# Fitting an antibody to a bacterial Fic protein

A leucine on one helix of the target, a bacterial Fic family protein, rests against two heavy-chain side chains of the starting antibody Fv. Every effect below rests on how a computer model rates the interface, so structures and outcomes alike are calculated, not measured.

Target: MTFPVSEQVTEQVKKLVKVLDKEMDRQEIQNKLGLSHRENFRSNYLKPALNVGFVEMTIPDKPNSSLQKYRLTILGKQLKGKL

Starting design: VH: DVQLQESGPSLVKPSQTLSLTCSVTGDSLIIGLKSWIRKFPGNRLEYMGFVLDEGLEFYNPSLKSRISITRDTSKNQYYLDLNSVTTEDTATYYCANNQLKYWGQGTLVTVSA VL: DIVLTQSPATLSVTPGNSVSLSCRASQSVDFHLHWYQQKSHESPRLLIKYRKVLGSGIPSRFSGSGSGTDFTLSINSVETEDFGMYFCQQNKELPVTFGGGTKLEIK

The predicted pose of the binder on its target:
């Protein structure tokens, strides 16, 4: 069984990378993207960006922390610079 | 639930190009950085580099002039080319994905005259 | 490059006893320090990510601690399947680098 190795950098991930500045919590990012649906944001924007390594949590050992914020990695900053 | 498998020759002569293929199967949501790592005799690991979409790539400076990593998304494969090998390039070569969570089984490549 | 120095190079332990493995970085890697296990004839297996977050399916007898430049992998009550090589890895900066490894062997 195989699946296609398709584009790793989706339009949703690019939009997230463009709006992410310094450190932002989930609600700030969702607001900047104009997204009201939390699951859509998590599944199509945040999780893919974390998985590829463009975005990182500031408290990775407590992923559900109310103090959790997100920031660009070095790779994420490189992508943002090309957008 | 991602599987990576290296393939290619197990013996390469000095001055030739070492060419390996990584075949990827499993869930596409796990696909991330396409990386190559090698382990020398004596258990020293060296990160060789990655490639990704949008011109995002990195090659270890120790290998920059000799290394190329390419991909063919229609075949779910990516490739390592290491030019001008010497016996010091004898190592087990691994392909890896997604922040180095998924690794292939490794393939031993011996560089010998 | 960030150099990771692991100590000891070899650690002999009787099953049932606990051990700690050290990894020191030449400069701060913040929390970007991860641990891998590699048994003979196998590929590396992610044990701990971000200094202390257990990888998927990893037994709770494994734990990690530390930050900055000084990190520890602990194995509580070593089991026979735990013998093998252990590597730390940083991805704070490119190139990604690995420690030289600690061999855990039966005493």
């Amino acid at each position: 069984m195989t699946f296609p190795v398709s584009e790793q950098v989706t339009e949703q991930v690019k939009k997230l990378v463009k709006v992410l500045d310094k450190e932002m919590d989930r609600q700030e990012i969702q607001n900047k993207l104009g997204l009201s649906h939390r699951e859509n944001f998590r599944s199509n924007y945040l999780k893919p960006a974390l998985n590829v390594g463009f975005v990182e949590m500031t408290i990775p050992d407590k992923p559900n922390s109310s103090l959790q914020k997100y920031r660009l990695t070095i790779l994420g900053k490189q992508l943002k610079g090309k957008l | 639930d991602v599987q990576l498998q290296e393939s290619g020759p197990s013996l390469v002569k000095p001055s030739q190009t070492l060419s390996l293929t990584c075949s990827v199967t499993g869930d596409s949501l796990i696909i991330g950085l396409k990386s190559w790592i090698r382990k020398f005799p004596g258990n020293r690991l060296e990160y060789m580099g990655f490639v990704l979409d949008e011109g995002l790539e990195f090659y270890n400076p120790s290998l920059k002039s000799r290394i190329s990593i390419t991909r063919d998304t229609s075949k779910n494969q990516y490739y390592l080319d290491l030019n001008s090998v010497t016996t010091e390039d004898t190592a087990t070569y691994y392909c890896a994905n997604n922040q180095l969570k998924y690794w292939g089984q490794g393939t031993l490549v011996t560089v010998s005259a | 490059d960030i150099v990771l120095t692991q100590s000891p190079a070899t650690l002999s332990v009787t099953p049932g006893n606990s051990v700690s493995l050290s990894c020191r970085a030449s400069q701060s890697v913040d929390f970007h320090l991860h641990w891998y296990q590699q048994k003979s004839h196998e590929s590396p297996r992610l044990l701990i990510k971000y200094r202390k977050v257990l990888g998927s399916g990893i037994p709770s007898r494994f734990s990690g601690s530390g930050s900055g430049t000084d990190f520890t992998l602990s194995i509580n009550s070593v089991e026979t399947e735990d013998f093998g090589m252990y590597f730390c890895q940083q991805n704070k900066e490119l190139p990604v680098t690995f420690g030289g490894g600690t061999k855990l062997e039966i005493k």

That leucine is target Leu75. Numbering runs sequentially along each chain, without an antibody numbering scheme. Each variant is built on the best design so far, called the reference.

## CDR-H1 and CDR-H2

Problem. Heavy-chain D27V and S28Y replace CDR-H1 residues with no steady target contact, while light-chain Y50S shrinks a CDR-L2 ring lying on target Pro60. What follows?

Solution. The variant comes out behind in the prediction. The pose shifts, Val27 grazes target Phe3, Tyr28 meets target Val5, and Ser50 still touches the proline. Heavy-chain Thr73 loses Val5, so the new packing may merely replace the old.

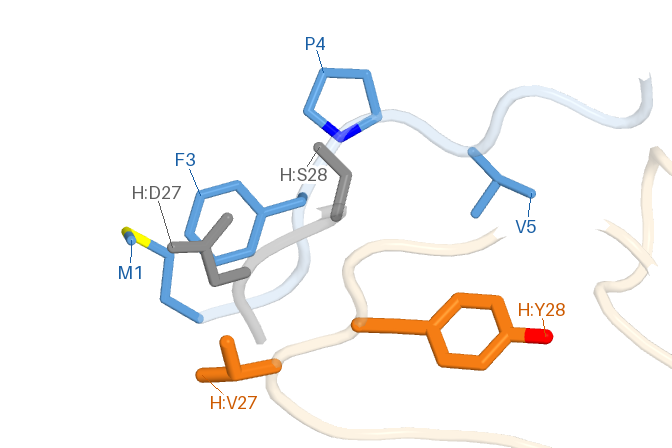
Heavy-chain S28Y and D27V near target Met1, Phe3, Pro4 and Val5, with old side chains gray, new ones orange and target residues blue. Each close-up shows one of several predicted models, with close polar atoms joined by dashes; the text goes by what most predictions agree on, which may be fewer bonds.

Problem. Heavy-chain G26V alters a residue without steady contact, heavy-chain L33I one on target Leu75, and light-chain Y50V the ring on target Pro60. How do these branched side chains fare?

Solution. They underperform in silico. The model cannot place the binder reliably, so contacts offer no explanation.

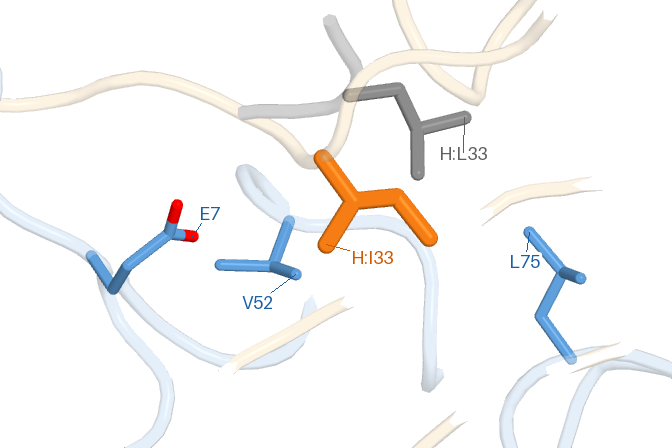
Heavy-chain L33I with target Glu7, Val52 and Leu75.

Problem. Heavy-chain Gly55 in CDR-H2 only brushes target Lys82. What does G55E do?

Solution. The prediction is essentially unchanged. In a shifted pose, Glu55 packs on target Val9, forms a salt bridge with target Lys14 and hydrogen-bonds through its backbone to target Lys82. Heavy-chain Glu54 loses those same Val9 and Lys14 contacts, suggesting that one glutamate simply takes over from the other.

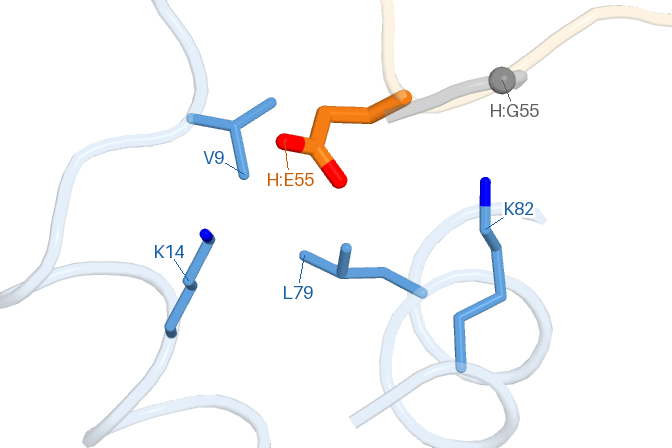
Heavy-chain G55E with target Val9, Lys14, Leu79 and Lys82.

Problem. The backbone of heavy-chain Gly32 hydrogen-bonds to target Gln8. What about G32Y?

Solution. The variant draws level in silico. Tyr32 packs on target Gln8, Val9 and Val52, and heavy-chain Lys34 pairs with target Glu7. Losing the hydrogen bond and light-chain Phe31's contact with target Thr58 may offset these gains.

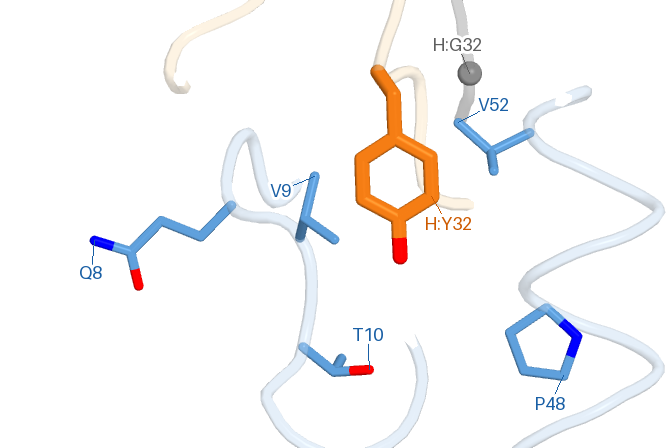
Heavy-chain G32Y with target Gln8, Val9, Thr10, Pro48 and Val52.

## Around target Phe54 and Leu75

Problem. Heavy-chain L33I changes the residue on target Leu75, and Q99K a CDR-H3 residue hydrogen-bonded to the backbone of target Leu50. Light-chain V96F enlarges a CDR-L3 residue lacking steady contact. What results?

Solution. The modelled interface improves, and this variant becomes the reference. Ile33 packs on target Phe54, Lys99 keeps the hydrogen bond and adds target Asn51, and Phe96 covers target Ile74 and Leu75. Burying more hydrophobic surface plausibly helps, but no mutation is isolated, and L33I also appears in a variant that falls behind.

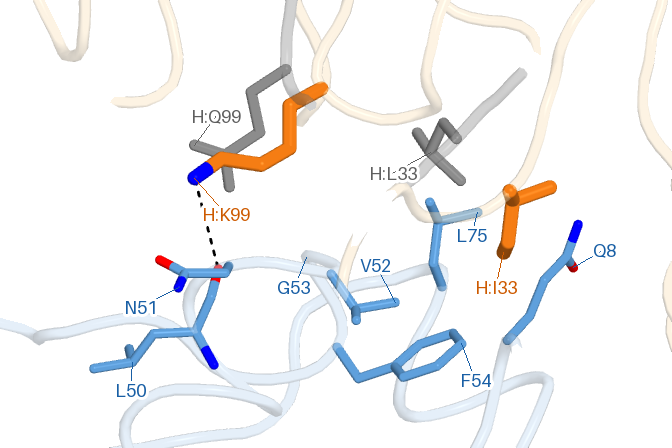
Heavy-chain Q99K and L33I with target Gln8, Leu50, Asn51, Val52, Gly53, Phe54 and Leu75.

Problem. Heavy-chain Leu56 in CDR-H2 touches target Phe54, Gln78, Leu79 and Lys82. How does L56Y compare?

Solution. Predicted binding holds steady, and leucine stays. Tyr56 retains only Leu79 and Lys82 of those partners; its broad ring may compensate for the narrower reach.

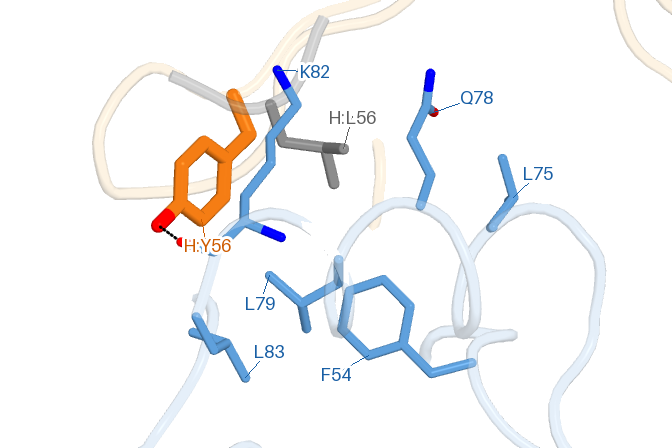
Heavy-chain L56Y with target Phe54, Leu75, Gln78, Leu79, Lys82 and Leu83.

Problem. Heavy-chain G26H and D53Q change residues without steady contacts in this reference, and heavy-chain F50R replaces a CDR-H2 ring on target Leu75. What is the effect?

Solution. The combination is predicted to impair binding. His26 stays free, Gln53 hydrogen-bonds to the backbone of target Gln8, and Arg50 still lies on Leu75. The pose shifts, costing heavy-chain Lys99 its hydrogen bond. A charge beside hydrophobic Leu75 is a plausible but unproven cause.

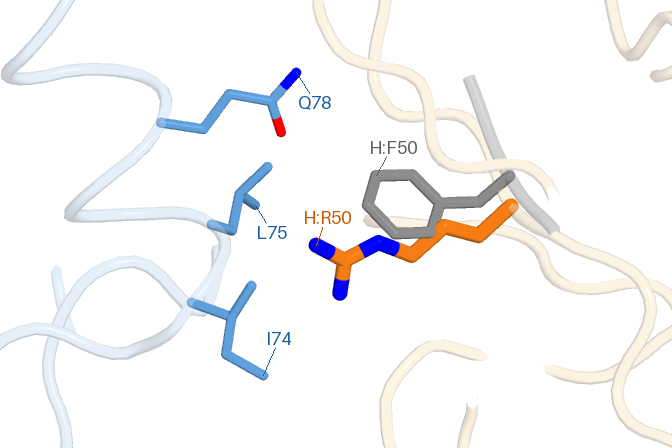
Heavy-chain F50R with target Ile74, Leu75 and Gln78, the old binder laid onto the new pose.

## The flanks and the helical face

Problem. Heavy-chain D27Y changes a residue grazing target Thr2. Heavy-chain E54D and light-chain D30A (CDR-L1) alter the salt-bridge partners of target Lys14 and Arg71, respectively. How does this variant do?

Solution. It comes out behind in the prediction. Tyr27 reaches target Pro4 and Asp54 keeps its bridge, but Ala30 has no steady contact. The missing Arg71 bridge could contribute, though the mutations cannot be separated.

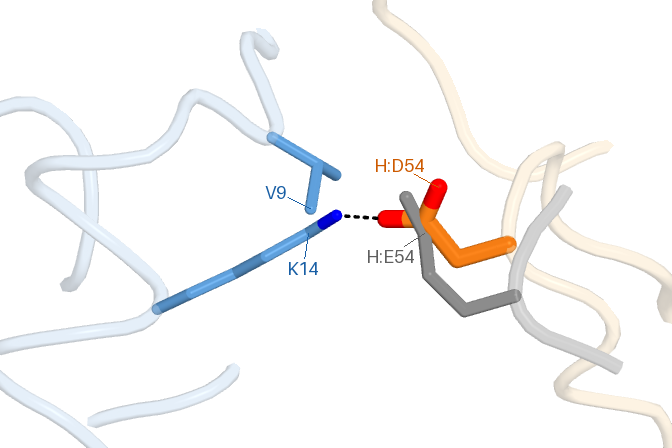
Heavy-chain E54D with target Val9 and Lys14.

Problem. Heavy-chain Leu52 in CDR-H2 packs on target Gln8 and Val9. What does L52F change?

Solution. The modelled interface is about as good as before. Phe52 packs on target Phe54 instead, apparently an even trade, and the reference stands.

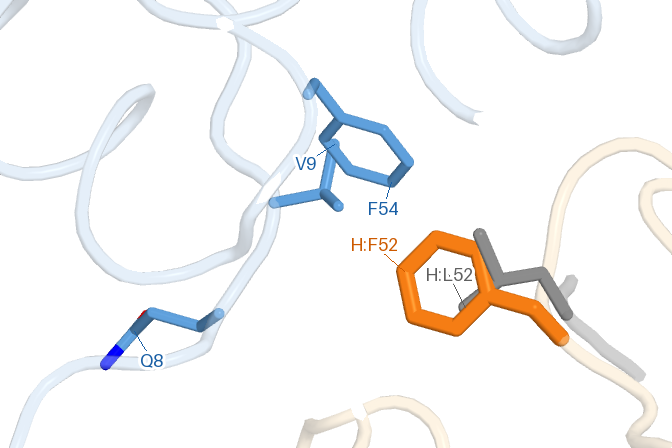
Heavy-chain L52F with target Gln8, Val9 and Phe54.

Problem. Heavy-chain L29D changes a residue brushing target Phe3 and Glu7. Light-chain Y50F removes the hydroxyl from the ring on target Pro60, and L94G strips a CDR-L3 side chain lying on target Ile74, Leu75 and Gln78. What happens?

Solution. The modelled interface deteriorates sharply. The pose shifts, Asp29 and Phe50 have no steady contact, and Gly94 scarcely reaches Ile74. Uncovering the hydrophobic helix is a likely contributor.

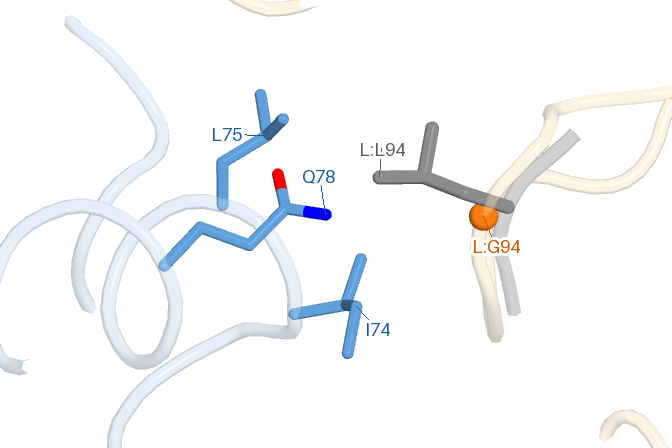
Light-chain L94G with target Ile74, Leu75 and Gln78.

Problem. Heavy-chain F50W enlarges the ring on target Leu75. Heavy-chain N98T replaces a CDR-H3 residue that touches Leu75 and hydrogen-bonds to the backbone of target Val52. Light-chain D30R reverses the charge paired with target Arg71. What is the net effect?

Solution. The prediction hardly moves, and nothing is kept. In a shifted pose, Trp50 stays on Leu75, Thr98 packs on Val52, and Arg30 sits near Arg71 despite their like charges. Either that salt bridge is dispensable or the other mutations compensate.

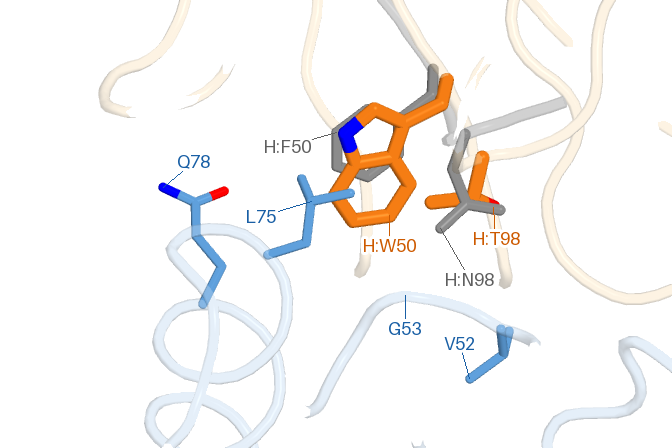
Heavy-chain N98T and F50W with target Val52, Gly53, Leu75 and Gln78.

Problem. Heavy-chain Asp27 grazes target Thr2. Does removing its charge with D27N matter?

Solution. The variant ties with the reference in silico. Asn27 has no steady contact, suggesting that this peripheral charge contributes little.

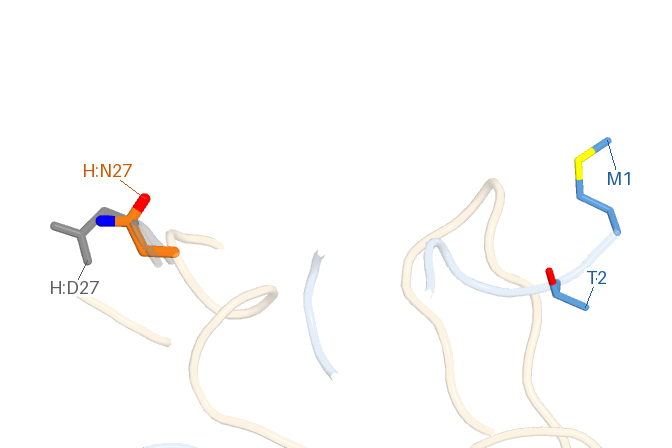
Heavy-chain D27N with target Met1 and Thr2.

## CDR-L1 and the heavy-chain loops

Problem. Heavy-chain D27W replaces the same aspartate. In light-chain CDR-L1, D30Y replaces the partner of target Arg71, and H32Y a histidine that packs on and hydrogen-bonds to target Glu56. How do three aromatics fare?

Solution. They underperform badly in silico, and no dependable pose emerges. Bulky rings might disrupt the polar pairings on the target's strands, but there are no contacts to confirm this.

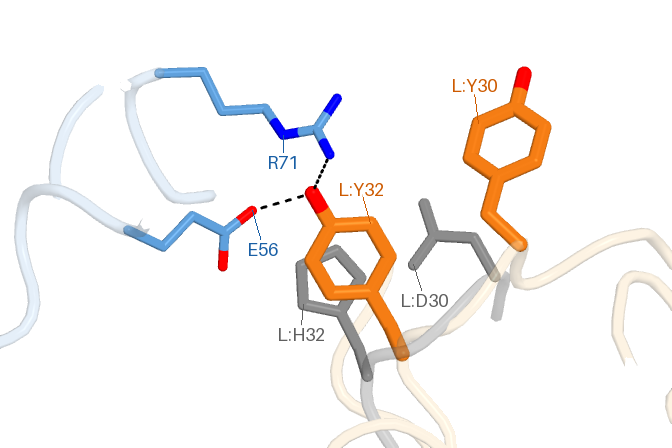
Light-chain H32Y and D30Y with target Glu56 and Arg71.

Problem. Heavy-chain I31G (CDR-H1) and light-chain V29I (CDR-L1) change residues without steady contacts, while heavy-chain L52Y replaces the leucine on target Gln8 and Val9. What follows?

Solution. This set is predicted to improve binding and becomes the reference. Gly31 brushes target Glu7 and Gln8, Tyr52 packs on Val9, and Ile29 stays free. Target Glu7 gains a backbone-to-backbone hydrogen bond with heavy-chain Gly32 and a salt bridge with heavy-chain Lys34. Glycine may let CDR-H1 settle closer, though its share is untested.

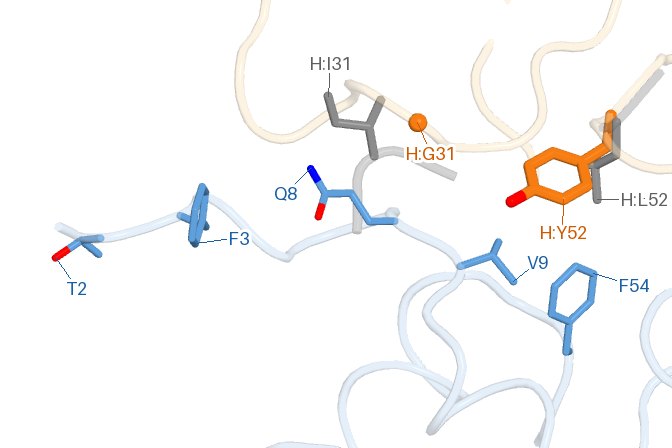
Heavy-chain L52Y and I31G with target Thr2, Phe3, Gln8, Val9 and Phe54.

Problem. Heavy-chain G31S changes the glycine beside target Glu7 and Gln8. Light-chain D30G alters the partner of target Arg71, and Y50F the ring on target Pro60. What is the outcome?

Solution. The modelled interface deteriorates. Phe50 keeps Pro60, Gly30 has no steady contact, and Ser31 only grazes target Thr10. Both new interactions with Glu7 vanish, consistent with a preference for glycine at heavy-chain position 31, though the light-chain mutations may contribute.

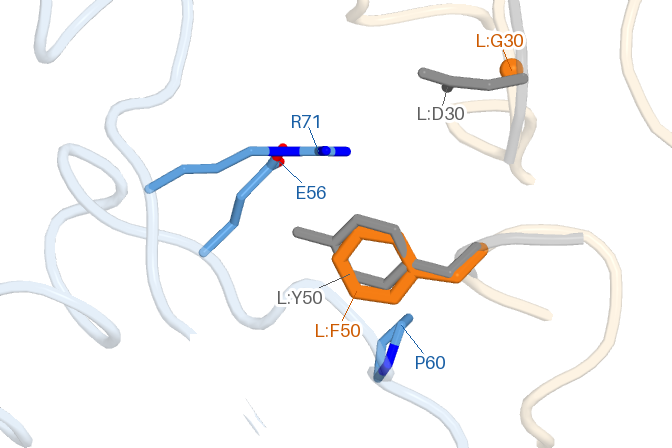
Light-chain Y50F and D30G with target Glu56, Pro60 and Arg71.

Problem. Heavy-chain Asn98 hydrogen-bonds to the backbone of target Val52. What does N98G do alone?

Solution. It outperforms the reference in silico and is kept. Gly98 only skims target Val52 and Leu75, but its neighbours gain packing: heavy-chain Ile33 on Leu75, heavy-chain Lys99 on Val52, and light-chain Leu94 on target Gln78. The salt bridges to target Glu7 and Arg71 disappear. Removing the side chain probably allows a closer fit that outweighs the lost polar contacts.

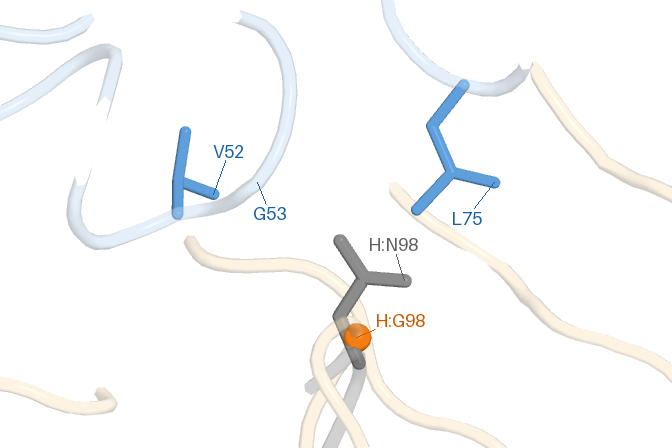
Heavy-chain N98G with target Val52, Gly53 and Leu75.

## What this target wants

The best design carries heavy-chain I31G, L33I, L52Y, N98G and Q99K with light-chain V29I and V96F. It comes out far ahead of the start in the prediction, with a confidently modelled interface.

Final design: VH: DVQLQESGPSLVKPSQTLSLTCSVTGDSLIGGIKSWIRKFPGNRLEYMGFVYDEGLEFYNPSLKSRISITRDTSKNQYYLDLNSVTTEDTATYYCANGKLKYWGQGTLVTVSA VL: DIVLTQSPATLSVTPGNSVSLSCRASQSIDFHLHWYQQKSHESPRLLIKYRKVLGSGIPSRFSGSGSGTDFTLSINSVETEDFGMYFCQQNKELPFTFGGGTKLEIK

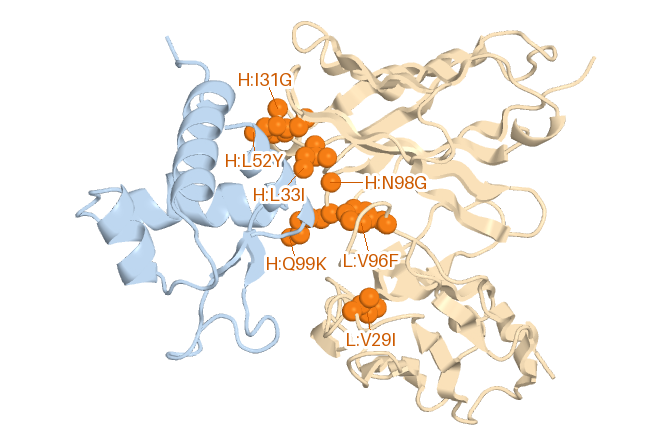
The final complex, with the target pale blue, the binder pale orange and side chains that differ from the start as orange spheres.

The predictions favor hydrophobic cover over target Val52, Phe54, Ile74, Leu75 and Leu79. Aliphatic or aromatic side chains supply it: heavy-chain Ile33, Phe50, Tyr52 and Leu56, and light-chain Leu94 and Phe96. They also favor glycine at heavy-chain position 98, the only gain traced to a single mutation, and tentatively at position 31.

Around that core, the favored design hydrogen-bonds heavy-chain Lys99 to the backbone of target Leu50 and light-chain His32 to target Glu56. Light-chain Phe31 and Tyr50 lie on target Pro60, and light-chain Lys52 pairs with target Asp61.

The predictions disfavor combinations that put a charge on target Leu75, strip light-chain Leu94, crowd CDR-L1 with aromatics or replace light-chain Tyr50, although none of these changes is tested alone. Extra contacts near the target's N-terminus do not reliably help, and close packing at the centre appears to matter more than the salt bridges to target Glu7 and Arg71.